# Substitutions in a minibinder against a Campylobacter DUF1425 lipoprotein

The target is a putative periplasmic lipoprotein (DUF1425 domain) from Campylobacter.

Target sequence: MKKLAMFLICAMLFGCAGNSDIVLGDNGYNSNLVSLEAIDRDIVQGINHRFNDLGLLEFQVILKSNSEMDVAYKVIWLDESGFELRNSIDESYKVLRLNANRQISINKLAQDKRAKSFKIYLTTKGL

Starting binder sequence: ERSRLAEERYPQVLRQYASSNDYDLESMQALLRLAEAFVAEERAAGREPSPAFFEALARLVEAMIPRAESDEQRAFYEFRLERVRAELQ

Predicted complex (target, then binder):
């Protein structure tokens, strides 16, 4: 096998210019954006994010479960350097009901233009 | 630049949030706070947001009312809607 072809494959695996390092999850989402505890990874179908026309970060986490269940989630907003932004008192866990085999989404809007990334924590522990 | 933000971008995003069931109430509340801060900022600079801005803001608050989690919260949103509509005249 040619060394040039091997080099090109490695470059593609680390992504192209304009994207940060991305580690894909089971369904092709960026797994660095989500932390799962006591949840099947297949429940997360995808994660989308963008800056809207106001320059504010928005994200969407798409969920689907084969069975009815509750999921608790918490969102942490991050500045350009990866530090947590604390714009409100506590970001407590919120509970979301998943209906069997129905897709649902968590959609969030940053309150502060300093938010450049996010982390969402999903758990069934303590429910 | 500021005119485009007030006349195009804010109304567009406000209407998007008002017309979609995909956004939770917390995100709509965040956008409401941001829009109110924008009004205060414009007025401090001697500018007045357009009628299109306040029309879109009214649509957002109208969409929040049926999603209120208590009678007190609903009454608060109804009061806010009345205030926003007053800005149109």
């Amino acid at each position: 096998m040619k060394k040039l072809a091997m080099f090109l494959i490695c470059a593609m695996l680390f992504g192209c210019a304009g994207n940060s390092d991305i580690v894909l999850g089971d369904n092709g989402y960026n797994s660095n954006l989500v932390s799962l505890e006591a949840i099947d990874r297949d429940i997360v179908q995808g994660i989308n994010h963008r800056f809207n026309d106001l320059g504010l970060l928005e994200f969407q986490v798409i969920l689907k479960s084969n069975s009815e269940m509750d999921v608790a989630y918490k969102v942490i907003w991050l500045d350009e350097s990866g530090f947590e932004l604390r714009n409100s008192i506590d970001e407590s866990y919120k509970v979301l009901r998943l209906n069997a085999n129905r897709q649902i989404s968590i959609n969030k809007l940053a309150q502060d233009k300093r938010a450049k990334s996010f982390k969402i924590y999903l758990t069934t522990k303590g429910l | 630049e500021r005119s485009r933000l007030a006349e195009e971008r804010y109304p567009q995003v406000l209407r998007q949030y008002a017309s979609s069931n995909d956004y939770d109430l917390e995100s709509m509340q965040a956008l409401l706070r941001l829009a109110e801060a924008f009004v205060a900022e414009e007025r401090a600079a001697g500018r007045e947001p357009s009628p299109a801005f306040f029309e879109a803001l009214a649509r957002l608050v109208e969409a929040m009312i049926p999603r209120a989690e208590s009678d007190e919260q609903r009454a608060f949103y109804e009061f806010r809607l009345e205030r926003v509509r007053a800005e149109l005249q």

All structures and binding outcomes here are computed predictions, and none has been measured.

## 1. Positions 5, 17 and 24

With L to M at position 5, Y to T at position 17 and D to Q at position 24, the binder's predicted hold on the target is far weaker. Originally, binder L5 grazes target L54, binder Y17 hydrogen-bonds to target E58 and rests against L109, and binder D24 forms a salt bridge with target K108. The variant cannot be placed reliably, and no single substitution can be blamed.

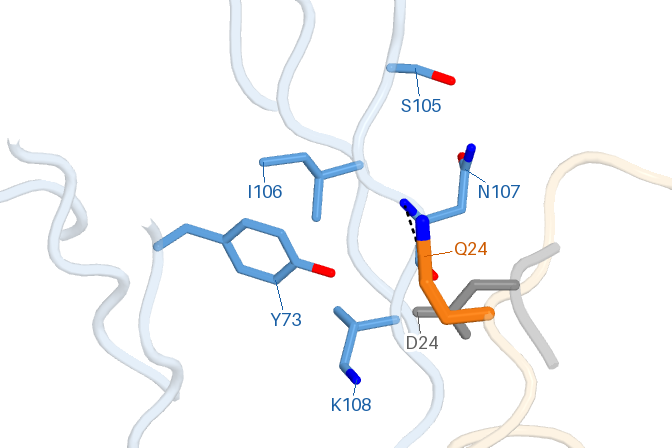
D to Q at position 24, with the old side chain gray, the new one orange and target residues, including Y73, N107 and K108, blue. Dashes in these pictures mark polar contacts in a single prediction; the discussion ignores those that don't recur across predictions.

## 2. Position 13

Predicted binding after V to K at position 13 is far worse than that of the running best, still the starting design. Binder V13, in helix 1, sits against target L54. The variant has no dependable placement, plausibly because a long, charged side chain disrupts this nonpolar contact.

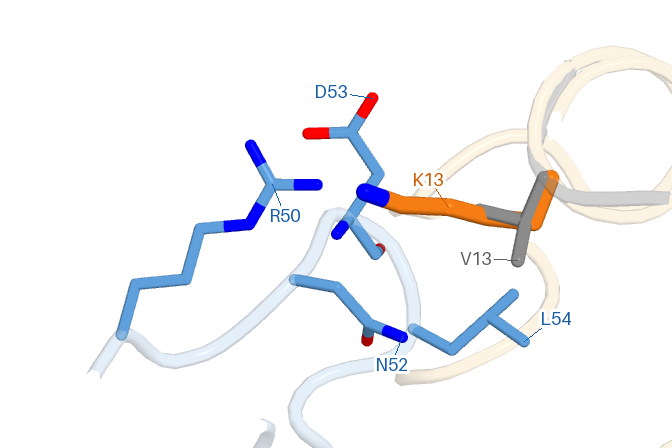
V to K at position 13, laid onto the earlier design's pose, near target R50, N52, D53 and L54.

## 3. Position 10

The modelled interface after Y to L at position 10 is much less stable. Binder Y10, in helix 1, also lies against target L54, and no clear binding arrangement emerges without it. Leucine is nonpolar too, so the size and flat face of the ring probably matter.

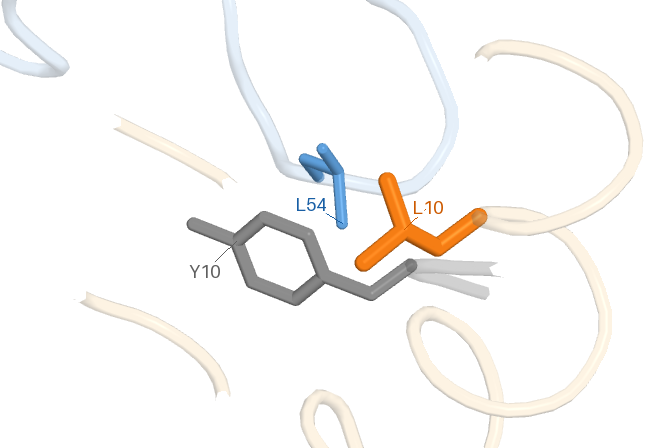
Y to L at position 10, beside target L54.

## 4. Position 23

The variant with Y to W at position 23 is predicted to be a stronger binder, and becomes the running best. Binder Y23, in a loop, contacts target N107, whereas tryptophan also reaches target E58, K108 and L109. The larger ring presumably buries more of this strand surface.

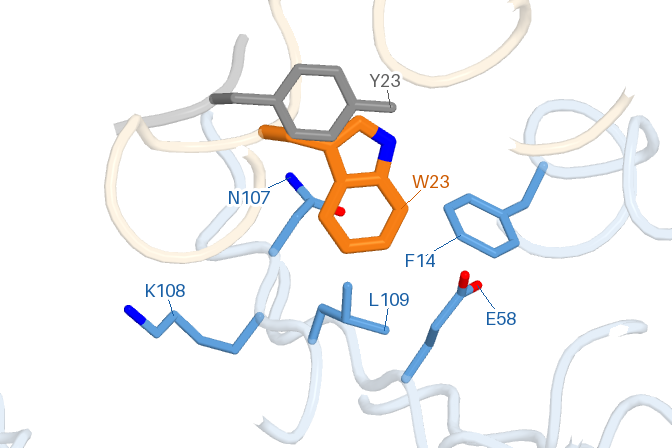
Y to W at position 23, with target E58, N107, K108 and L109.

## 5. Position 5

L to M at position 5 essentially leaves predicted binding as it was, and is not kept. Methionine turns a glancing contact between binder helix 1 and target L54 into a fuller one. Elsewhere, binder R33 gains a hydrogen bond to target Q111 while binder L34 loses contact with target L56, so the changes may cancel.

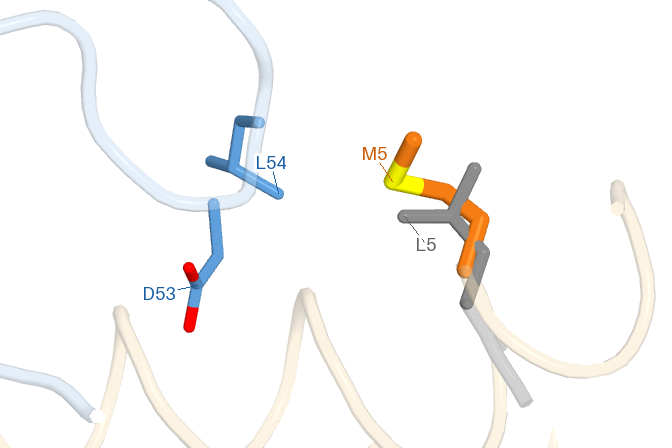
L to M at position 5, near target D53 and L54.

## 6. Position 26

The binder is modified by E to D at position 26, and its predicted affinity holds steady. Both side chains, in helix 2, form salt bridges with target K94 and K108. Aspartate adds contact with target I89 but trades one nearby like charge, target E91, for another, D90. Binder S27 gains a hydrogen bond to the backbone of target N107, and binder R33 meets target I89, without evident benefit. Glutamate stays.

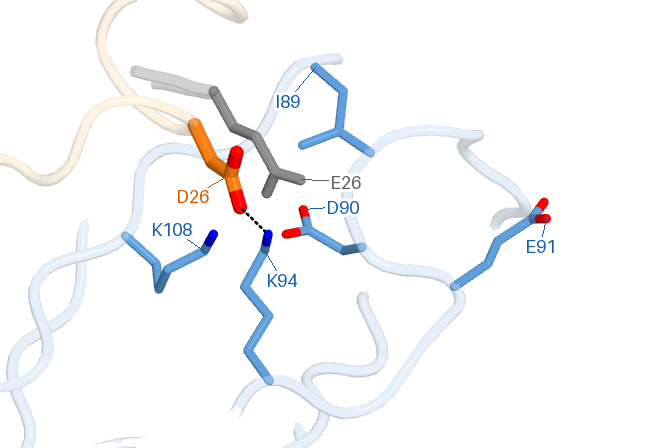
E to D at position 26, among target I89, D90, E91, K94 and K108.

## 7. Position 9

With R to L at position 9, the binder's computed hold on the target is weaker, so arginine stays. Both residues lean from helix 1 against target D53, and the contacts alone do not explain the loss. A positive charge may suit that acidic neighbor better than a nonpolar group does.

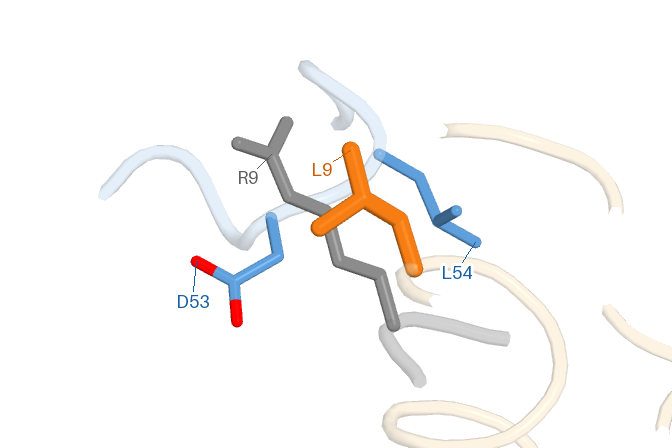
R to L at position 9, near target D53 and L54.

## 8. Position 24

Predicted binding after D to T at position 24 is far worse than that of the running best. Binder D24, in the loop, lies along target K108 and pairs with its charge. Neutral threonine cannot form that salt bridge, which may be why the variant has no reliable placement.

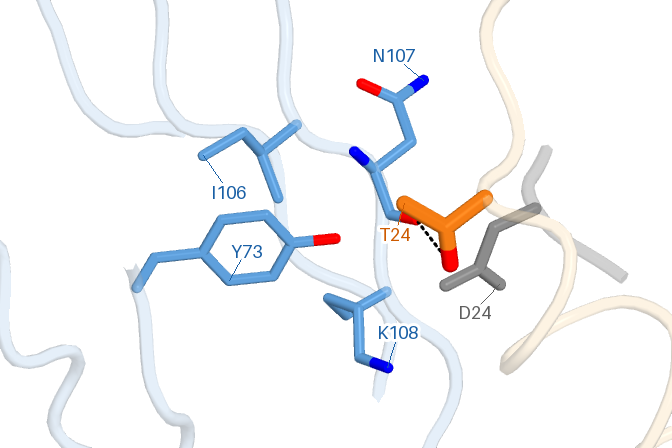
D to T at position 24, near target Y73, I106, N107 and K108.

## 9. Position 10

The interface after Y to F at position 10 is predicted to be less stable, and tyrosine stays. Phenylalanine keeps the contact with target L54 and costs less than leucine does in trial 3, consistent with a preference for a ring. The hydroxyl also appears to contribute, although the contacts do not show how.

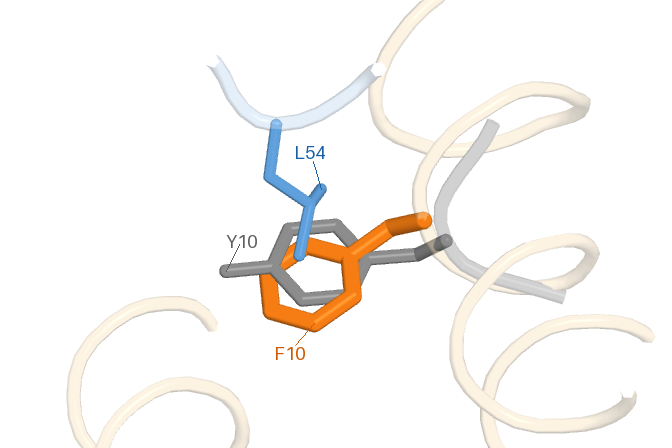
Y to F at position 10, beside target L54.

## 10. Position 30

The variant with A to I at position 30 is predicted to be a much stronger binder, and becomes the running best, retaining W23. Binder A30, in helix 2, contacts only target Q111, while isoleucine extends to target L109 as well. The larger branched side chain probably fills nonpolar space that alanine leaves empty.

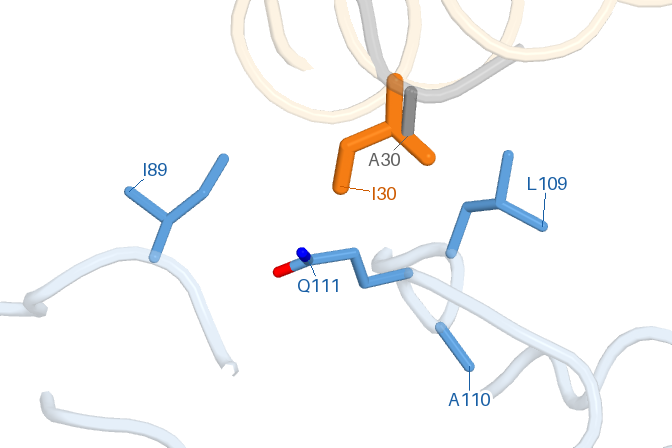
A to I at position 30, with target I89, L109, A110 and Q111.

## 11. Position 26

With binder I30 in place, E to D at position 26 leaves computed binding about where it was, and is not kept. The shorter acid retains the salt bridge with target K94 but loses that with K108. It also touches target I89 and approaches the like charge of D90, so gains and losses plausibly balance.

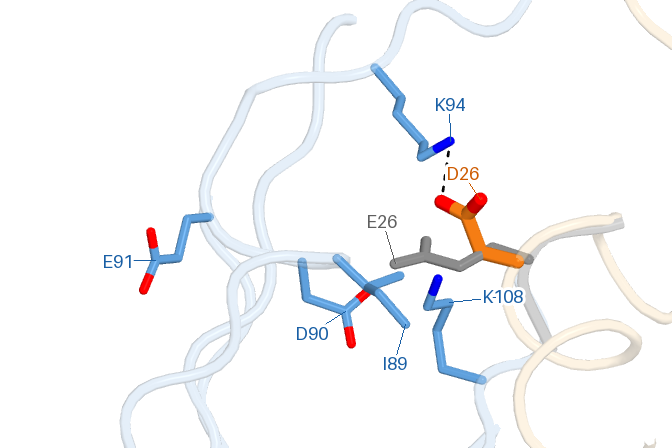
E to D at position 26, with target I89, D90, E91, K94 and K108.

## 12. Position 75

After A to R at position 75, the binder's expected affinity holds steady, and the running best is unchanged. Neither side chain at this helix 4 position makes a lasting target contact, which probably explains why the added charge matters little.

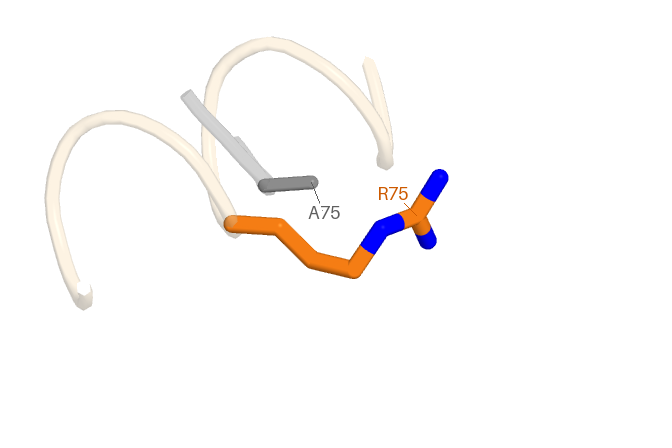
A to R at position 75, with no target residue close enough to draw.

## 13. Positions 12, 16 and 26

With Q to R at position 12, Q to E at position 16 and E to D at position 26, the binder's predicted hold is stronger, and all three enter the running best. In helix 1, two glutamines that only skim the target give way to salt bridges: binder R12 with target D53, and binder E16 with target R50, despite the like charge of target E58 nearby. Binder D26 behaves as in trial 11, and binder I30 gains contact with target I89. Because the position 26 substitution is neutral alone, the new charge pairs are the likelier source of the gain, though neither is tested separately.

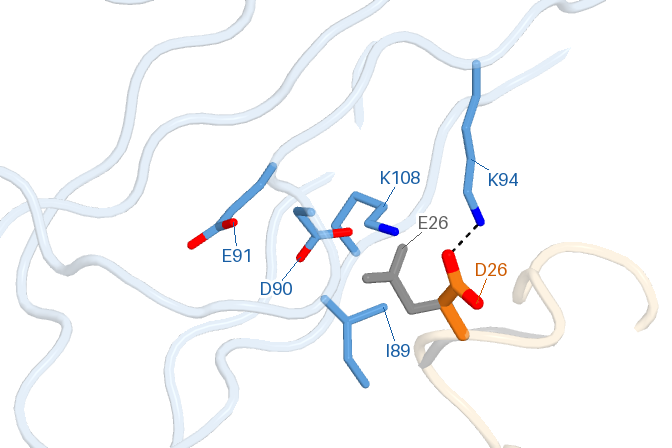
E to D at position 26, near target I89, D90, E91, K94 and K108.

## 14. Positions 6, 10 and 29

After A to M at position 6, Y to F at position 10 and Q to L at position 29, predicted binding is worse than that of the running best. In helix 1, binder M6 gains contact with target L54 and binder F10 preserves it. Binder position 29, in helix 2, has no steady contact either way. Trial 9 makes the missing hydroxyl a plausible cause.

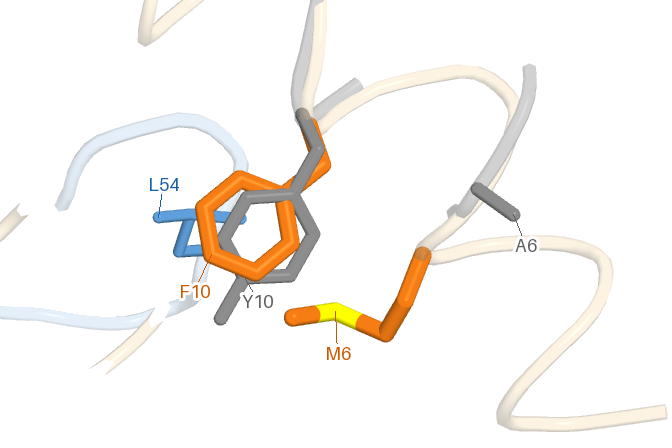
Y to F at position 10 and A to M at position 6 beside target L54, with the old binder laid onto the new pose.

## 15. Position 77

The modelled interface after Y to F at position 77 is about as stable as before, and the substitution is not kept. Neither ring, in helix 4, consistently touches the target, so this hydroxyl seems dispensable to the interface.

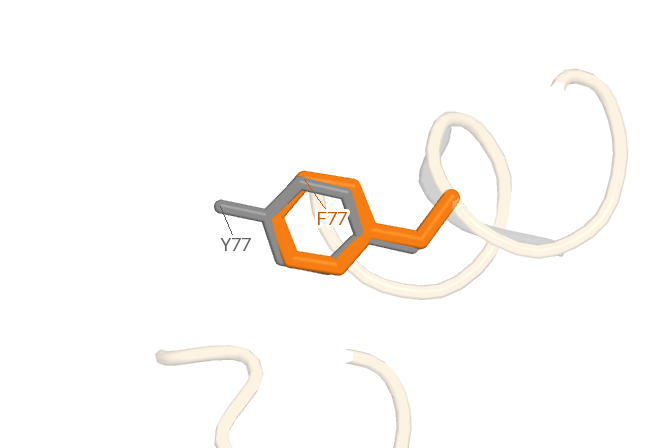
Y to F at position 77, with no target residue close enough to draw.

## 16. Position 13

The variant with V to F at position 13 is predicted to be a much weaker binder than the running best. Phenylalanine keeps the contact with target L54 and adds N52. Hydrogen bonds also appear from the backbone of binder D22 to target N107, and from binder D24 to target Y73. These gains do not explain the loss, but the site may accommodate only a compact side chain.

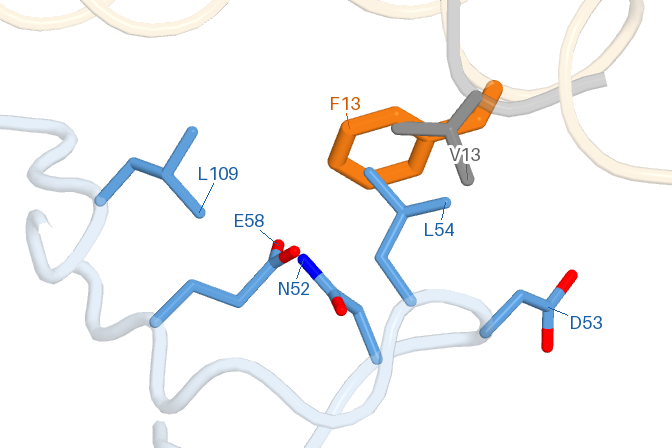
V to F at position 13, among target N52, D53, L54, E58 and L109.

## 17. Positions 13, 16 and 24

Together, V to N at position 13, E to I at position 16 and D to E at position 24 sharply reduce predicted binding, and none is kept. Binder N13 still meets target L54 and hydrogen-bonds to D53, while binder I16 loses the salt bridge with target R50. Binder E24 pairs with target K94 and K108 and hydrogen-bonds to Y73, and binder D26 gains a salt bridge with target K108. Polarity beside target L54 or the lost charge pair may outweigh these additions, but the effects cannot be separated.

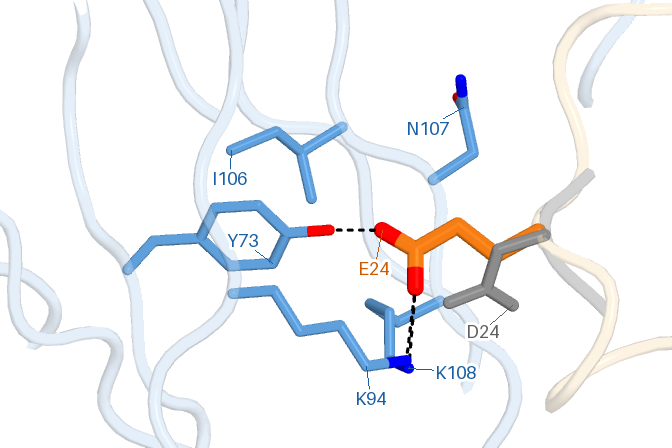
D to E at position 24 near target Y73, K94 and K108, with the old binder laid onto the new pose.

## 18. Positions 12, 22 and 26

The binder is modified by R to Y at position 12, D to N at position 22 and D to G at position 26, and its predicted affinity falls steeply. Binder Y12 and G26 lack steady contacts, removing the salt bridges with target D53 and K94 and a contact with target I89. In the loop, binder N22 hydrogen-bonds to target S105, which aspartate only brushes, but this apparently does not compensate. Glycine may also loosen helix 2.

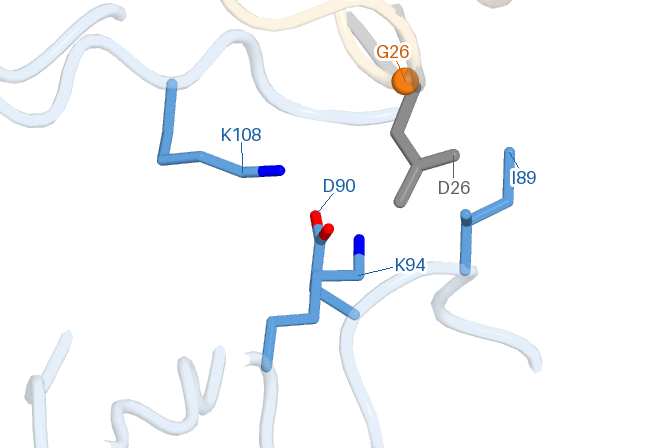
D to G at position 26, near target I89, D90, K94 and K108.

## The best design and what the target favors

The best design comes from trial 13 and is predicted to bind far better than the start. Its new residues are R12, E16, W23, D26 and I30.

Final binder sequence: ERSRLAEERYPRVLREYASSNDWDLDSMQILLRLAEAFVAEERAAGREPSPAFFEALARLVEAMIPRAESDEQRAFYEFRLERVRAELQ

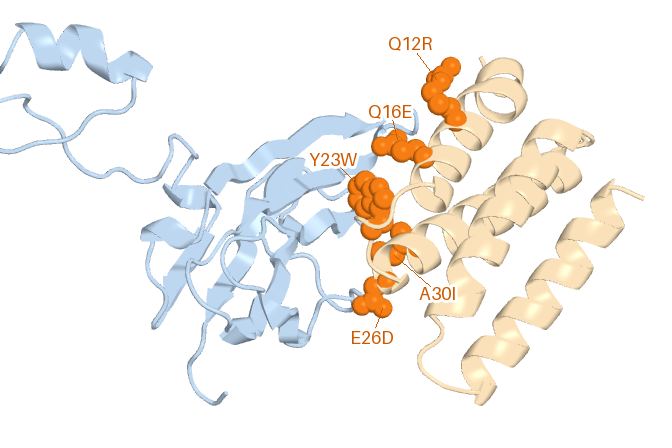
The final complex, with the target pale blue, the binder pale orange and side chains that differ from the start as orange spheres.

The predictions favor well-fitted nonpolar contacts bordered by complementary charges. Around target L54, they prefer tyrosine at binder position 10 and compact valine at 13. Along target N107 to Q111, they favor a broad aromatic ring at binder position 23 and especially a branched nonpolar side chain at 30. Binder Y17 also engages target E58 and L109, though it is never varied alone.

The favored charges are aspartate at binder position 24 for target K108, either acid at binder position 26 for target K94, and arginine at binder position 9 beside target D53. Binder R12 and E16, facing target D53 and R50, are supported only as part of a combination. The predictions argue against a long charged or bulky residue at binder position 13, trimming the tyrosine at 10 and removing the acid at 24. Extra contacts alone do not ensure better predicted binding.